# Designing a minibinder against a CopG domain-containing protein

The target was a ribbon-helix-helix CopG domain-containing protein from Enterobacterales. Its binding site combined a basic patch with a hydrophobic surface and stretches of exposed backbone.

Target sequence: MIAVSLPDDLLAKLDDVVAKTGKKRSYLIRESLSIYLESIEHMNTDKKVELKTSKPFYETLIEEFKESTELVTDARKSPFTMFSDNGKLYVLNAKGNTRALDESSVNKFFDAFKATGSASPISYHDITFNSSYLLAALKNLMEREAL

Starting binder, 70 residues: QSAYDRDYRIIREILEENFGEEYSEAEAEEFLDEFYEIADIDPYNPDFDPEFDKSTFREYAREFRRRRRA

This is the structural model for those sequences.
Amino acid sequence: MIAVSLPDDLLAKLDDVVAKTGKKRSYLIRESLSIYLESIEHMNTDKKVELKTSKPFYETLIEEFKESTELVTDARKSPFTMFSDNGKLYVLNAKGNTRALDESSVNKFFDAFKATGSASPISYHDITFNSSYLLAALKNLMEREAL
Amino acid sequence: QSAYDRDYRIIREILEENFGEEYSEAEAEEFLDEFYEIADIDPYNPDFDPEFDKSTFREYAREFRRRRRA
Repeated sequence: MIAVSLPDDLLAKLDDVVAKTGKKRSYLIRESLSIYLESIEHMNTDKKVELKTSKPFYETLIEEFKESTELVTDARKSPFTMFSDNGKLYVLNAKGNTRALDESSVNKFFDAFKATGSASPISYHDITFNSSYLLAALKNLMEREAL
Repeated sequence: QSAYDRDYRIIREILEENFGEEYSEAEAEEFLDEFYEIADIDPYNPDFDPEFDKSTFREYAREFRRRRRA
């Protein structure tokens, strides 16, 4: 365990996110730091440049999940399956509901993620209510360096 | 389980107060489960004990009713 001092304005932003998402400060700090450090590790490779300029996120998901893939949501650890079929992207959740992911909403989600970096599904509810699955898929692809 | 019990009480209040319908215990539990799925919350994990204001629950209650299609 370590102690860090945060600037007052950053702490205020953090506390605002806590209030909106209900996630603890320690969770948000840990996830934000993990994301940032992973991005720094990629600055020493050309892969980062290629991924950021190549294709829409929806197309990336379709290509990466052609085979049905079991994933888990980040905090709840709720299992779900992501798969593509005939050029369309789907989630099968733990309750057995199949949800088609709208292309426009998926791409808008990724644009919003690039702008804010939020790991909270509540931050995306104006765009999609499937963001818990999209965040898990995004984390999986980042870990694979397929982005 | 105190985070779940807290959230359950809040959801019961919101459903009764804002929609004018009686919801069974099973329906309130289903709403809460759907909320946790959408928001990616594990109410049983002590490291993640979220607290939400009522406005957050009201927003998700509208989505729950939309998905119910009744």

At the start, the binder's second helix presented D33, E34 and E37 to the target's R76, K95 and R99. The binder's D40, in the following loop, hydrogen-bonded to target T73 and the backbone of D74 to R76, while several binder side chains rested on target I122 and F129.

All complexes described here were computed, and every binding outcome is a prediction drawn from them rather than a measurement. Each round changed the current lead, the best binder up to that point.

## The second helix and its adjoining loop

Round 1 combined Y36D, E37Q, D49E and R67Q, and predicted binding was far weaker. No reliable pose emerged. Binder E37 had formed a salt bridge with target R76, which neutral glutamine could not reproduce, although the other changes may have contributed.

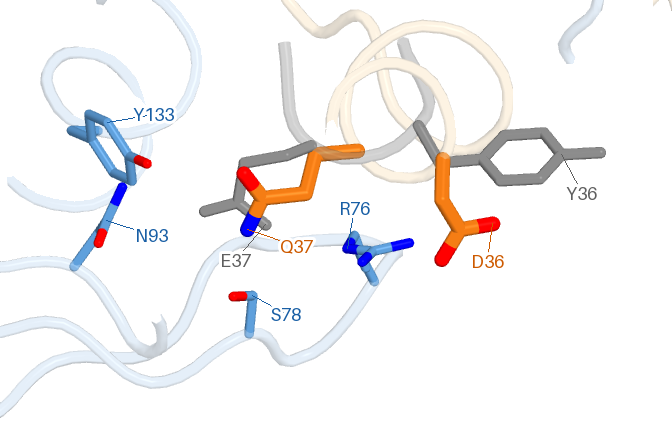
E37Q and Y36D, overlaid on the earlier pose near target R76, S78 and Y133, with old side chains gray, new ones orange and target residues blue. In every panel, a dashed line is a polar contact in that particular model; the description keeps to bonds found in a majority of the models.

With I38T, A39M, D40T and F52H in round 2, the binder was predicted to bind much worse. Its placement became uncertain. Threonine removed the carboxylate that binder D40 had offered the target's backbone, and histidine put a more polar ring where F52 had met target I122.

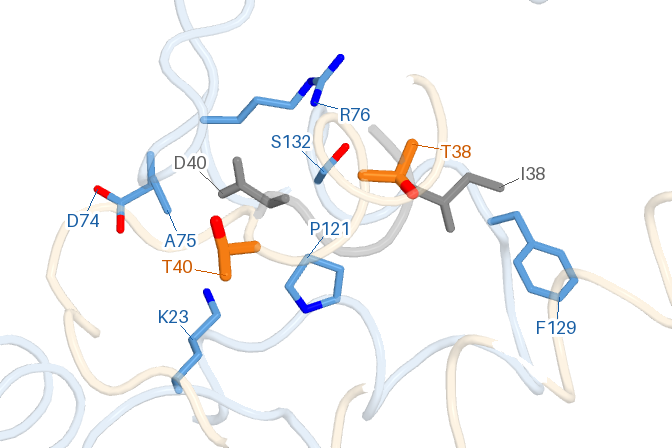
D40T and I38T, overlaid on the earlier pose near target A75, R76 and F129.

Round 3 brought I38R, I41Y and P46I, and the modelled interface deteriorated sharply. Binder I38 had lain against target F129, so a long, charged arginine may have fitted poorly, but there was no dependable pose to confirm this.

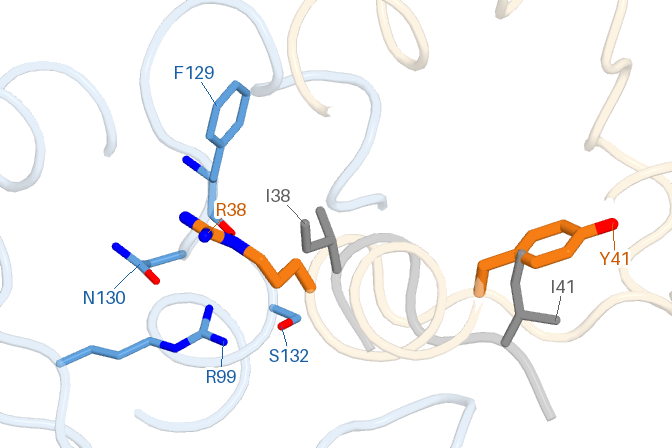
I38R and I41Y, with target R99, F129 and S132.

In round 4, I38G, A39M and Y60F made predicted binding far stronger, and this design became the current lead. The pose shifted. Binder G38 formed backbone hydrogen bonds with target S131 and S132, probably because having no side chain let the helix approach closely. Alanine 39 had touched only target I122, whereas methionine also reached P121, H125 and F129. Binder F60 stayed on target F129 but left I122. Elsewhere, binder E34 gained hydrogen bonds to target N93 and N97, while binder E37 let go of target R76 and S78. No change was tested alone, so the credit was shared.

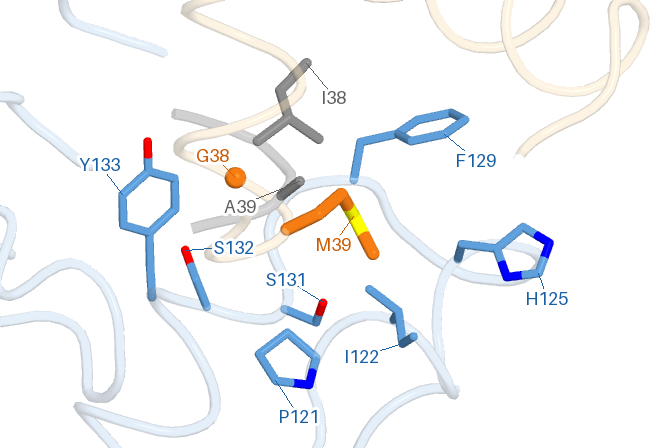
A39M and I38G, with target I122, H125, F129, S131 and S132.

Round 5 tried D40S, I41Q, F48M and F60W, a set predicted to bind far worse. No convincing complex formed. Serine was shorter than binder D40 and uncharged, plausibly a poor partner for the target's D74 to R76 backbone. The other changes altered side chains that had packed against target I122 and F129.

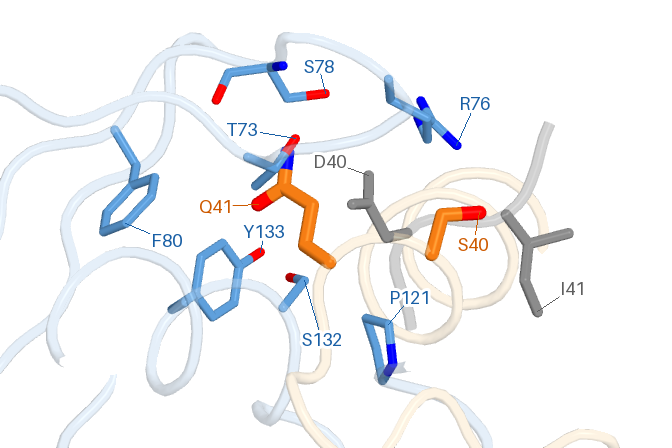
D40S and I41Q, overlaid on the earlier pose near target T73, R76 and S132.

## Around target N93 and S132

After F31I, E37D and T56E in round 6, predicted binding was weaker. Binder D37 traded glutamate's hydrogen bond to target N93 for a salt bridge with R76 and a hydrogen bond to S78. Binder E56 gained a hydrogen bond to target H125, while binder R67 lost its bond to target N130. These exchanges did not clearly explain the decline.

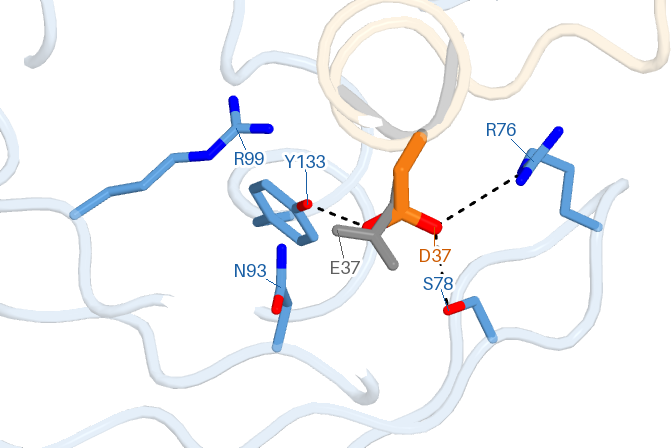
E37D, with target R76, S78, N93 and Y133.

The modelled interface deteriorated greatly with round 7's E30K, D33K, E37D and G38A. The binder found no settled position. Its D33 had paired with target K95, so lysine there presumably turned attraction into repulsion, while alanine added a methyl group at the close approach to target S131 and S132.

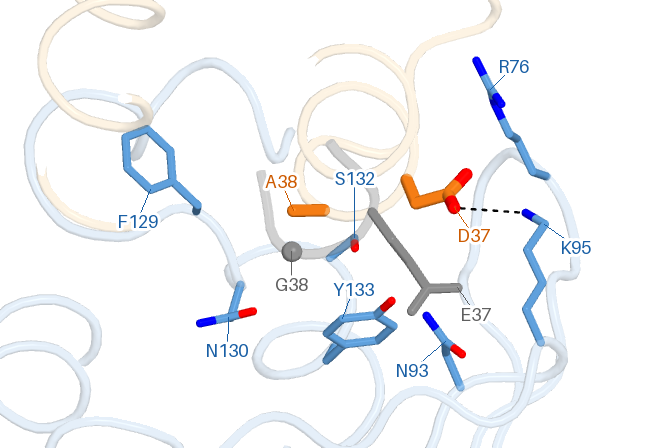
E37D and G38A, with target R76, K95, F129 and S132.

Round 8 introduced E37L, M39R, D40V and P50M, and predicted binding was much weaker. The pose was unresolved. The changes reversed the local chemistry, putting hydrocarbons at hydrogen-bonding binder positions 37 and 40 and a charge where M39 had packed against target I122 and F129.

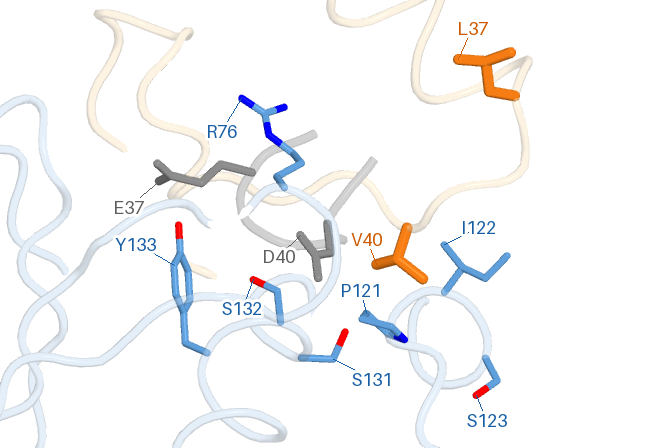
D40V and E37L, overlaid on the earlier pose near target R76, S132 and Y133.

The round 9 variant, carrying E30N, E34Q, Y36F and F48L, was predicted to bind far worse. Binder Q34 hydrogen-bonded to target R99 but lacked glutamate's salt bridge and its bonds to N93 and N97, suggesting that the charge mattered. Binder L48 also lost phenylalanine's contact with target I122, and binder G38 lost its backbone bond to target S131.

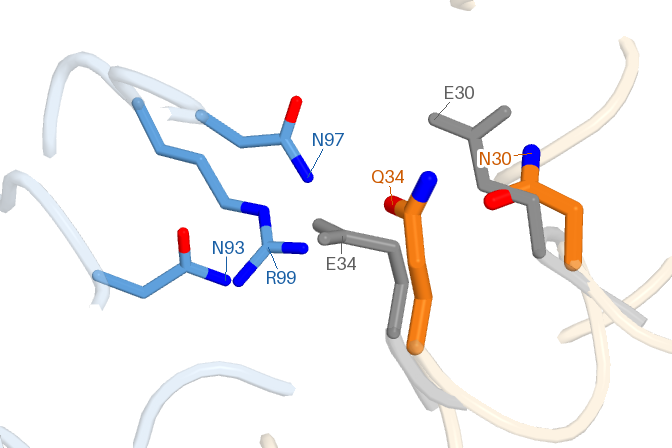
E34Q and E30N, with target N93, N97 and R99.

G38A, T56Q, E59L and R68A weakened predicted binding in round 10. Binder A38 rested on target F129 without glycine's backbone bonds to S131 and S132. Binder E34 lost target N93 and N97, and binder E37 returned to target R76 and S78, much as in the starting design. Binder L59 added packing on target H125, apparently not enough to compensate.

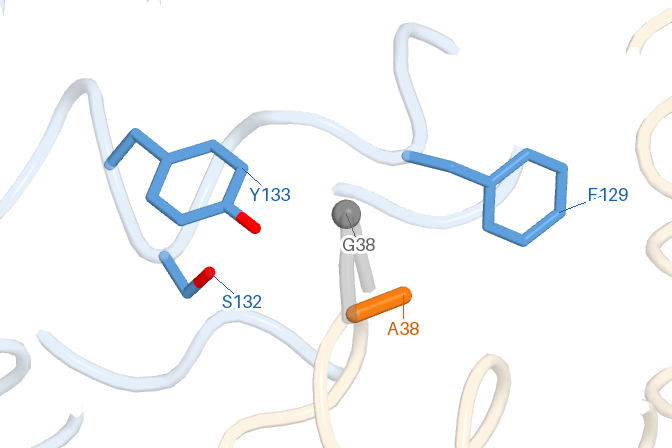
G38A, with target F129, S132 and Y133.

In round 11, with E37D, G38A, I41V and E59L, the modelled interface deteriorated. Binder V41 preserved isoleucine's contacts, and binder D37 paired with target R76. Again binder A38 lacked glycine's backbone bonds, and binder E34 parted from target N93 and N97. The repetition suggested that even a methyl group could disturb the helix's seating, though both rounds also included E59L.

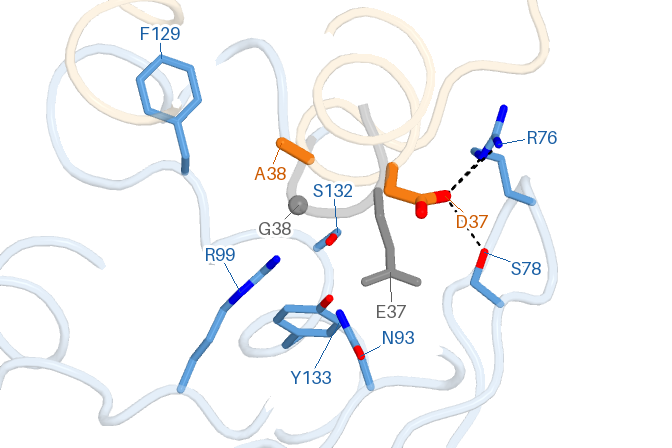
E37D and G38A, with target R76, S78, F129 and S132.

## The third helix and the binder's C-terminus

Round 12 made the changes F35I, F48Y, E59L and E63Q, and the result was predicted to bind much worse. Binder F35 and E59 had contacted target F129, binder F48 had met target I122, and binder E63 had only grazed target N130. Without a trustworthy pose, the cause stayed unclear.

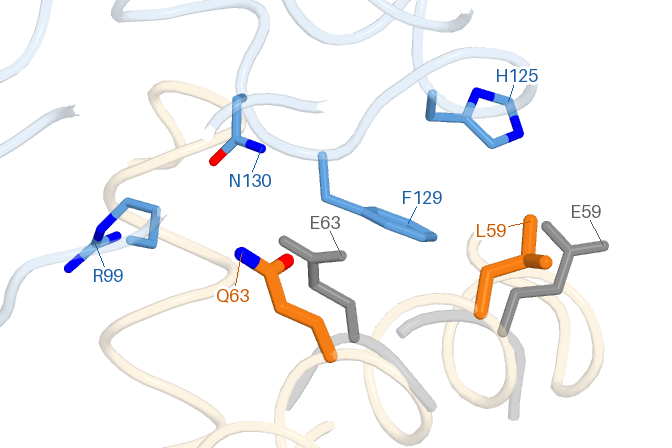
E63Q and E59L, overlaid on the earlier pose near target H125, F129 and N130.

With I11L, F35I, R67E and A70Q in round 13, the modelled interface improved, and this design became the current lead. Binder R67 had sat beside the like-charged target R99. Glutamate formed a salt bridge there instead, kept the hydrogen bond to N130 and packed against A100 and L101. Binder Q70 added hydrogen bonds to target K88 and the backbone of A100 and L101, where alanine had made no lasting contact. Binder I35 stayed on target F129, so F35I was tolerable in this combination, and L11 lay off the interface. Binder E37 regained target R76 but lost Y133. The charge reversal and new C-terminal contacts were the likeliest sources of the gain, though neither was isolated.

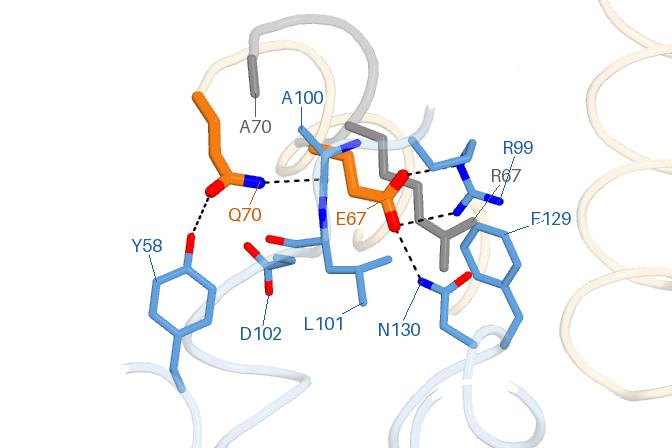
R67E and A70Q, with the old binder overlaid on the new pose near target R99, A100, L101 and N130.

## The R76 loop and the F129 surface

Predicted binding was far weaker in round 14, after I35M, E37D and D40Q. Binder Q40 still hydrogen-bonded to target T73 and the backbone of R76, but lost aspartate's bonds to the D74 and A75 backbone. A carboxylate can accept hydrogen bonds on both oxygens, which probably suited this loop better than an amide. Binder D37 gave up target R76 and S78 for K95 and Y133, while binder M35 remained on target F129.

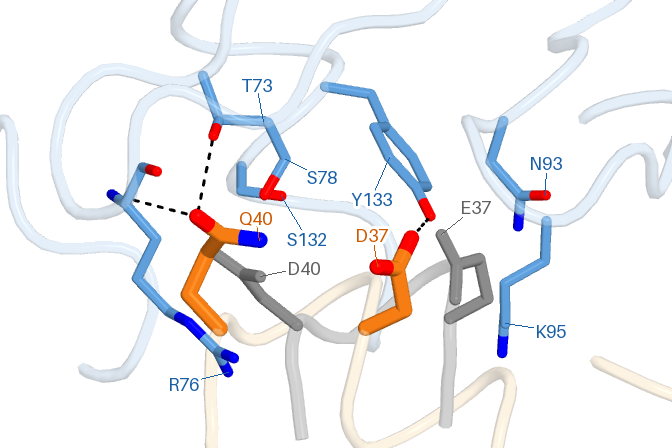
D40Q and E37D, with target T73, R76, S78, K95 and Y133.

Round 15's E34R, G38N, M39F and E67P gave a binder predicted to bind far worse. It could not be placed reliably. The changes removed both acidic partners of target R99, added bulk beside target S132 and put a helix-breaking proline in the binder's third helix.

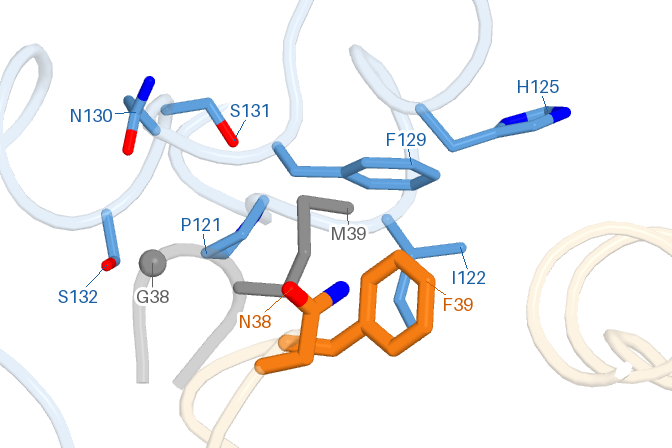
M39F and G38N, with target I122, H125, F129 and S132.

For E30P, I35P, G38L and F48V in round 16, the modelled interface deteriorated severely. No clear pose remained. The prolines may have distorted the binder's second helix, replacing residues that had contacted target N97 and F129, and leucine probably crowded the space glycine had left open.

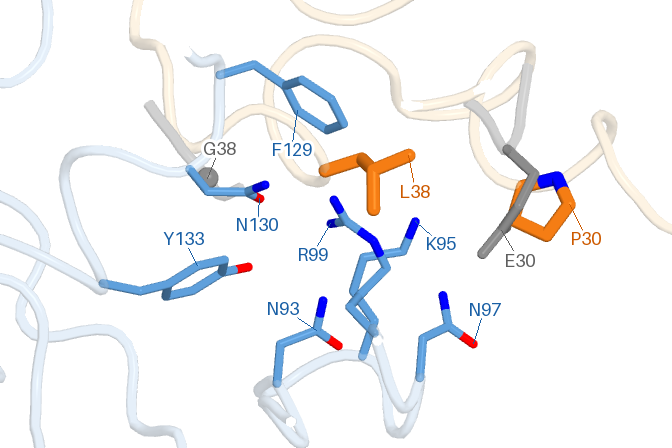
G38L and E30P, overlaid on the earlier pose near target N97, R99 and F129.

Round 17 paired E30K and G38A with F48K, and predicted binding was much weaker. Binder K30 lost glutamate's hydrogen bond to target N97. Binder A38 kept the bonds to target S132 this time but lost S131, and neighbouring M39 lost its backbone bond to target F129. Binder position 48 had no stable target contact before or after.

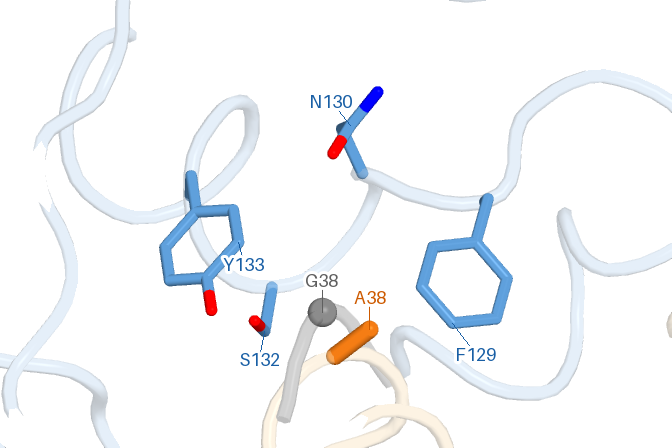
G38A, with target F129, N130, S132 and Y133.

In round 18, G38M, T56E, F60Y and E67A produced a variant predicted to bind far worse. Its pose was indeterminate. Alanine could not maintain binder E67's salt bridge with target R99, methionine added bulk at position 38, and positions 56 and 60 became more polar against target H125. Any of these could have contributed.

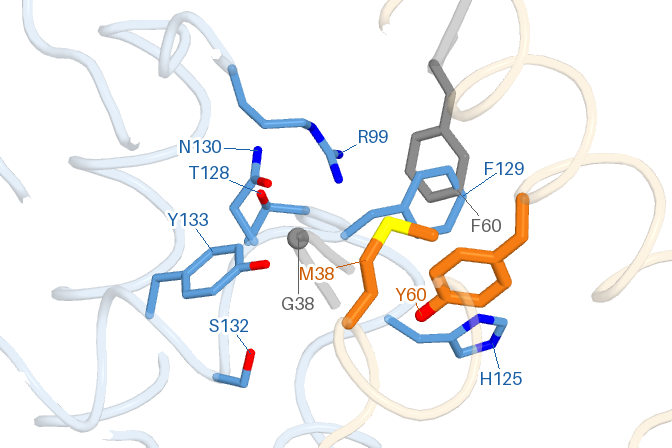
G38M and F60Y, with target H125, T128, F129 and S132.

## The complete interface

The best design overall came from round 13 and carried I11L, F35I, I38G, A39M, Y60F, R67E and A70Q. It was predicted to bind far better than the starting binder, with a confidently modelled interface.

Final sequence: QSAYDRDYRILREILEENFGEEYSEAEAEEFLDEIYEGMDIDPYNPDFDPEFDKSTFREFAREFRRERRQ

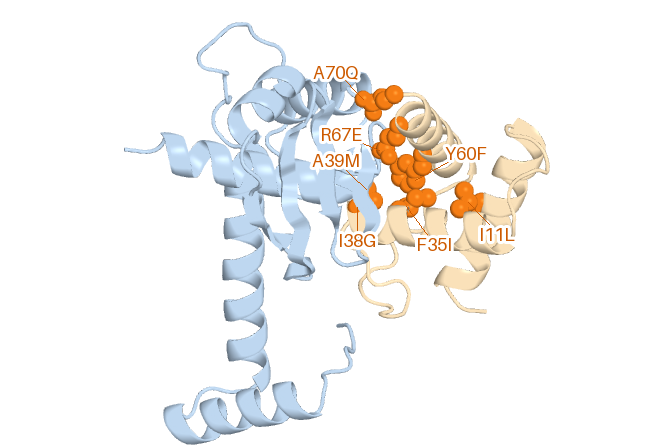
The final complex, with the target pale blue, the binder pale orange and side chains that differ from the start as orange spheres.

The predictions favored glycine at binder position 38, against the target's S131 and S132 backbone, and aspartate at 40, against its T73 to R76 segment. They favored glutamates at binder positions 34 and 67 for target R99, and at 37 for target R76. Hydrophobic binder residues, notably I35, M39, F52 and F60, covered the target's I122, H125 and F129, while binder Q70 extended the interface to the target's A100 and L101 backbone.

The patterns to avoid were a side chain at binder position 38, replacement of D40, positive charge facing the target's basic patch, and proline within the contacting helices. Because every round combined several changes, these remained inferences from recurring predictions.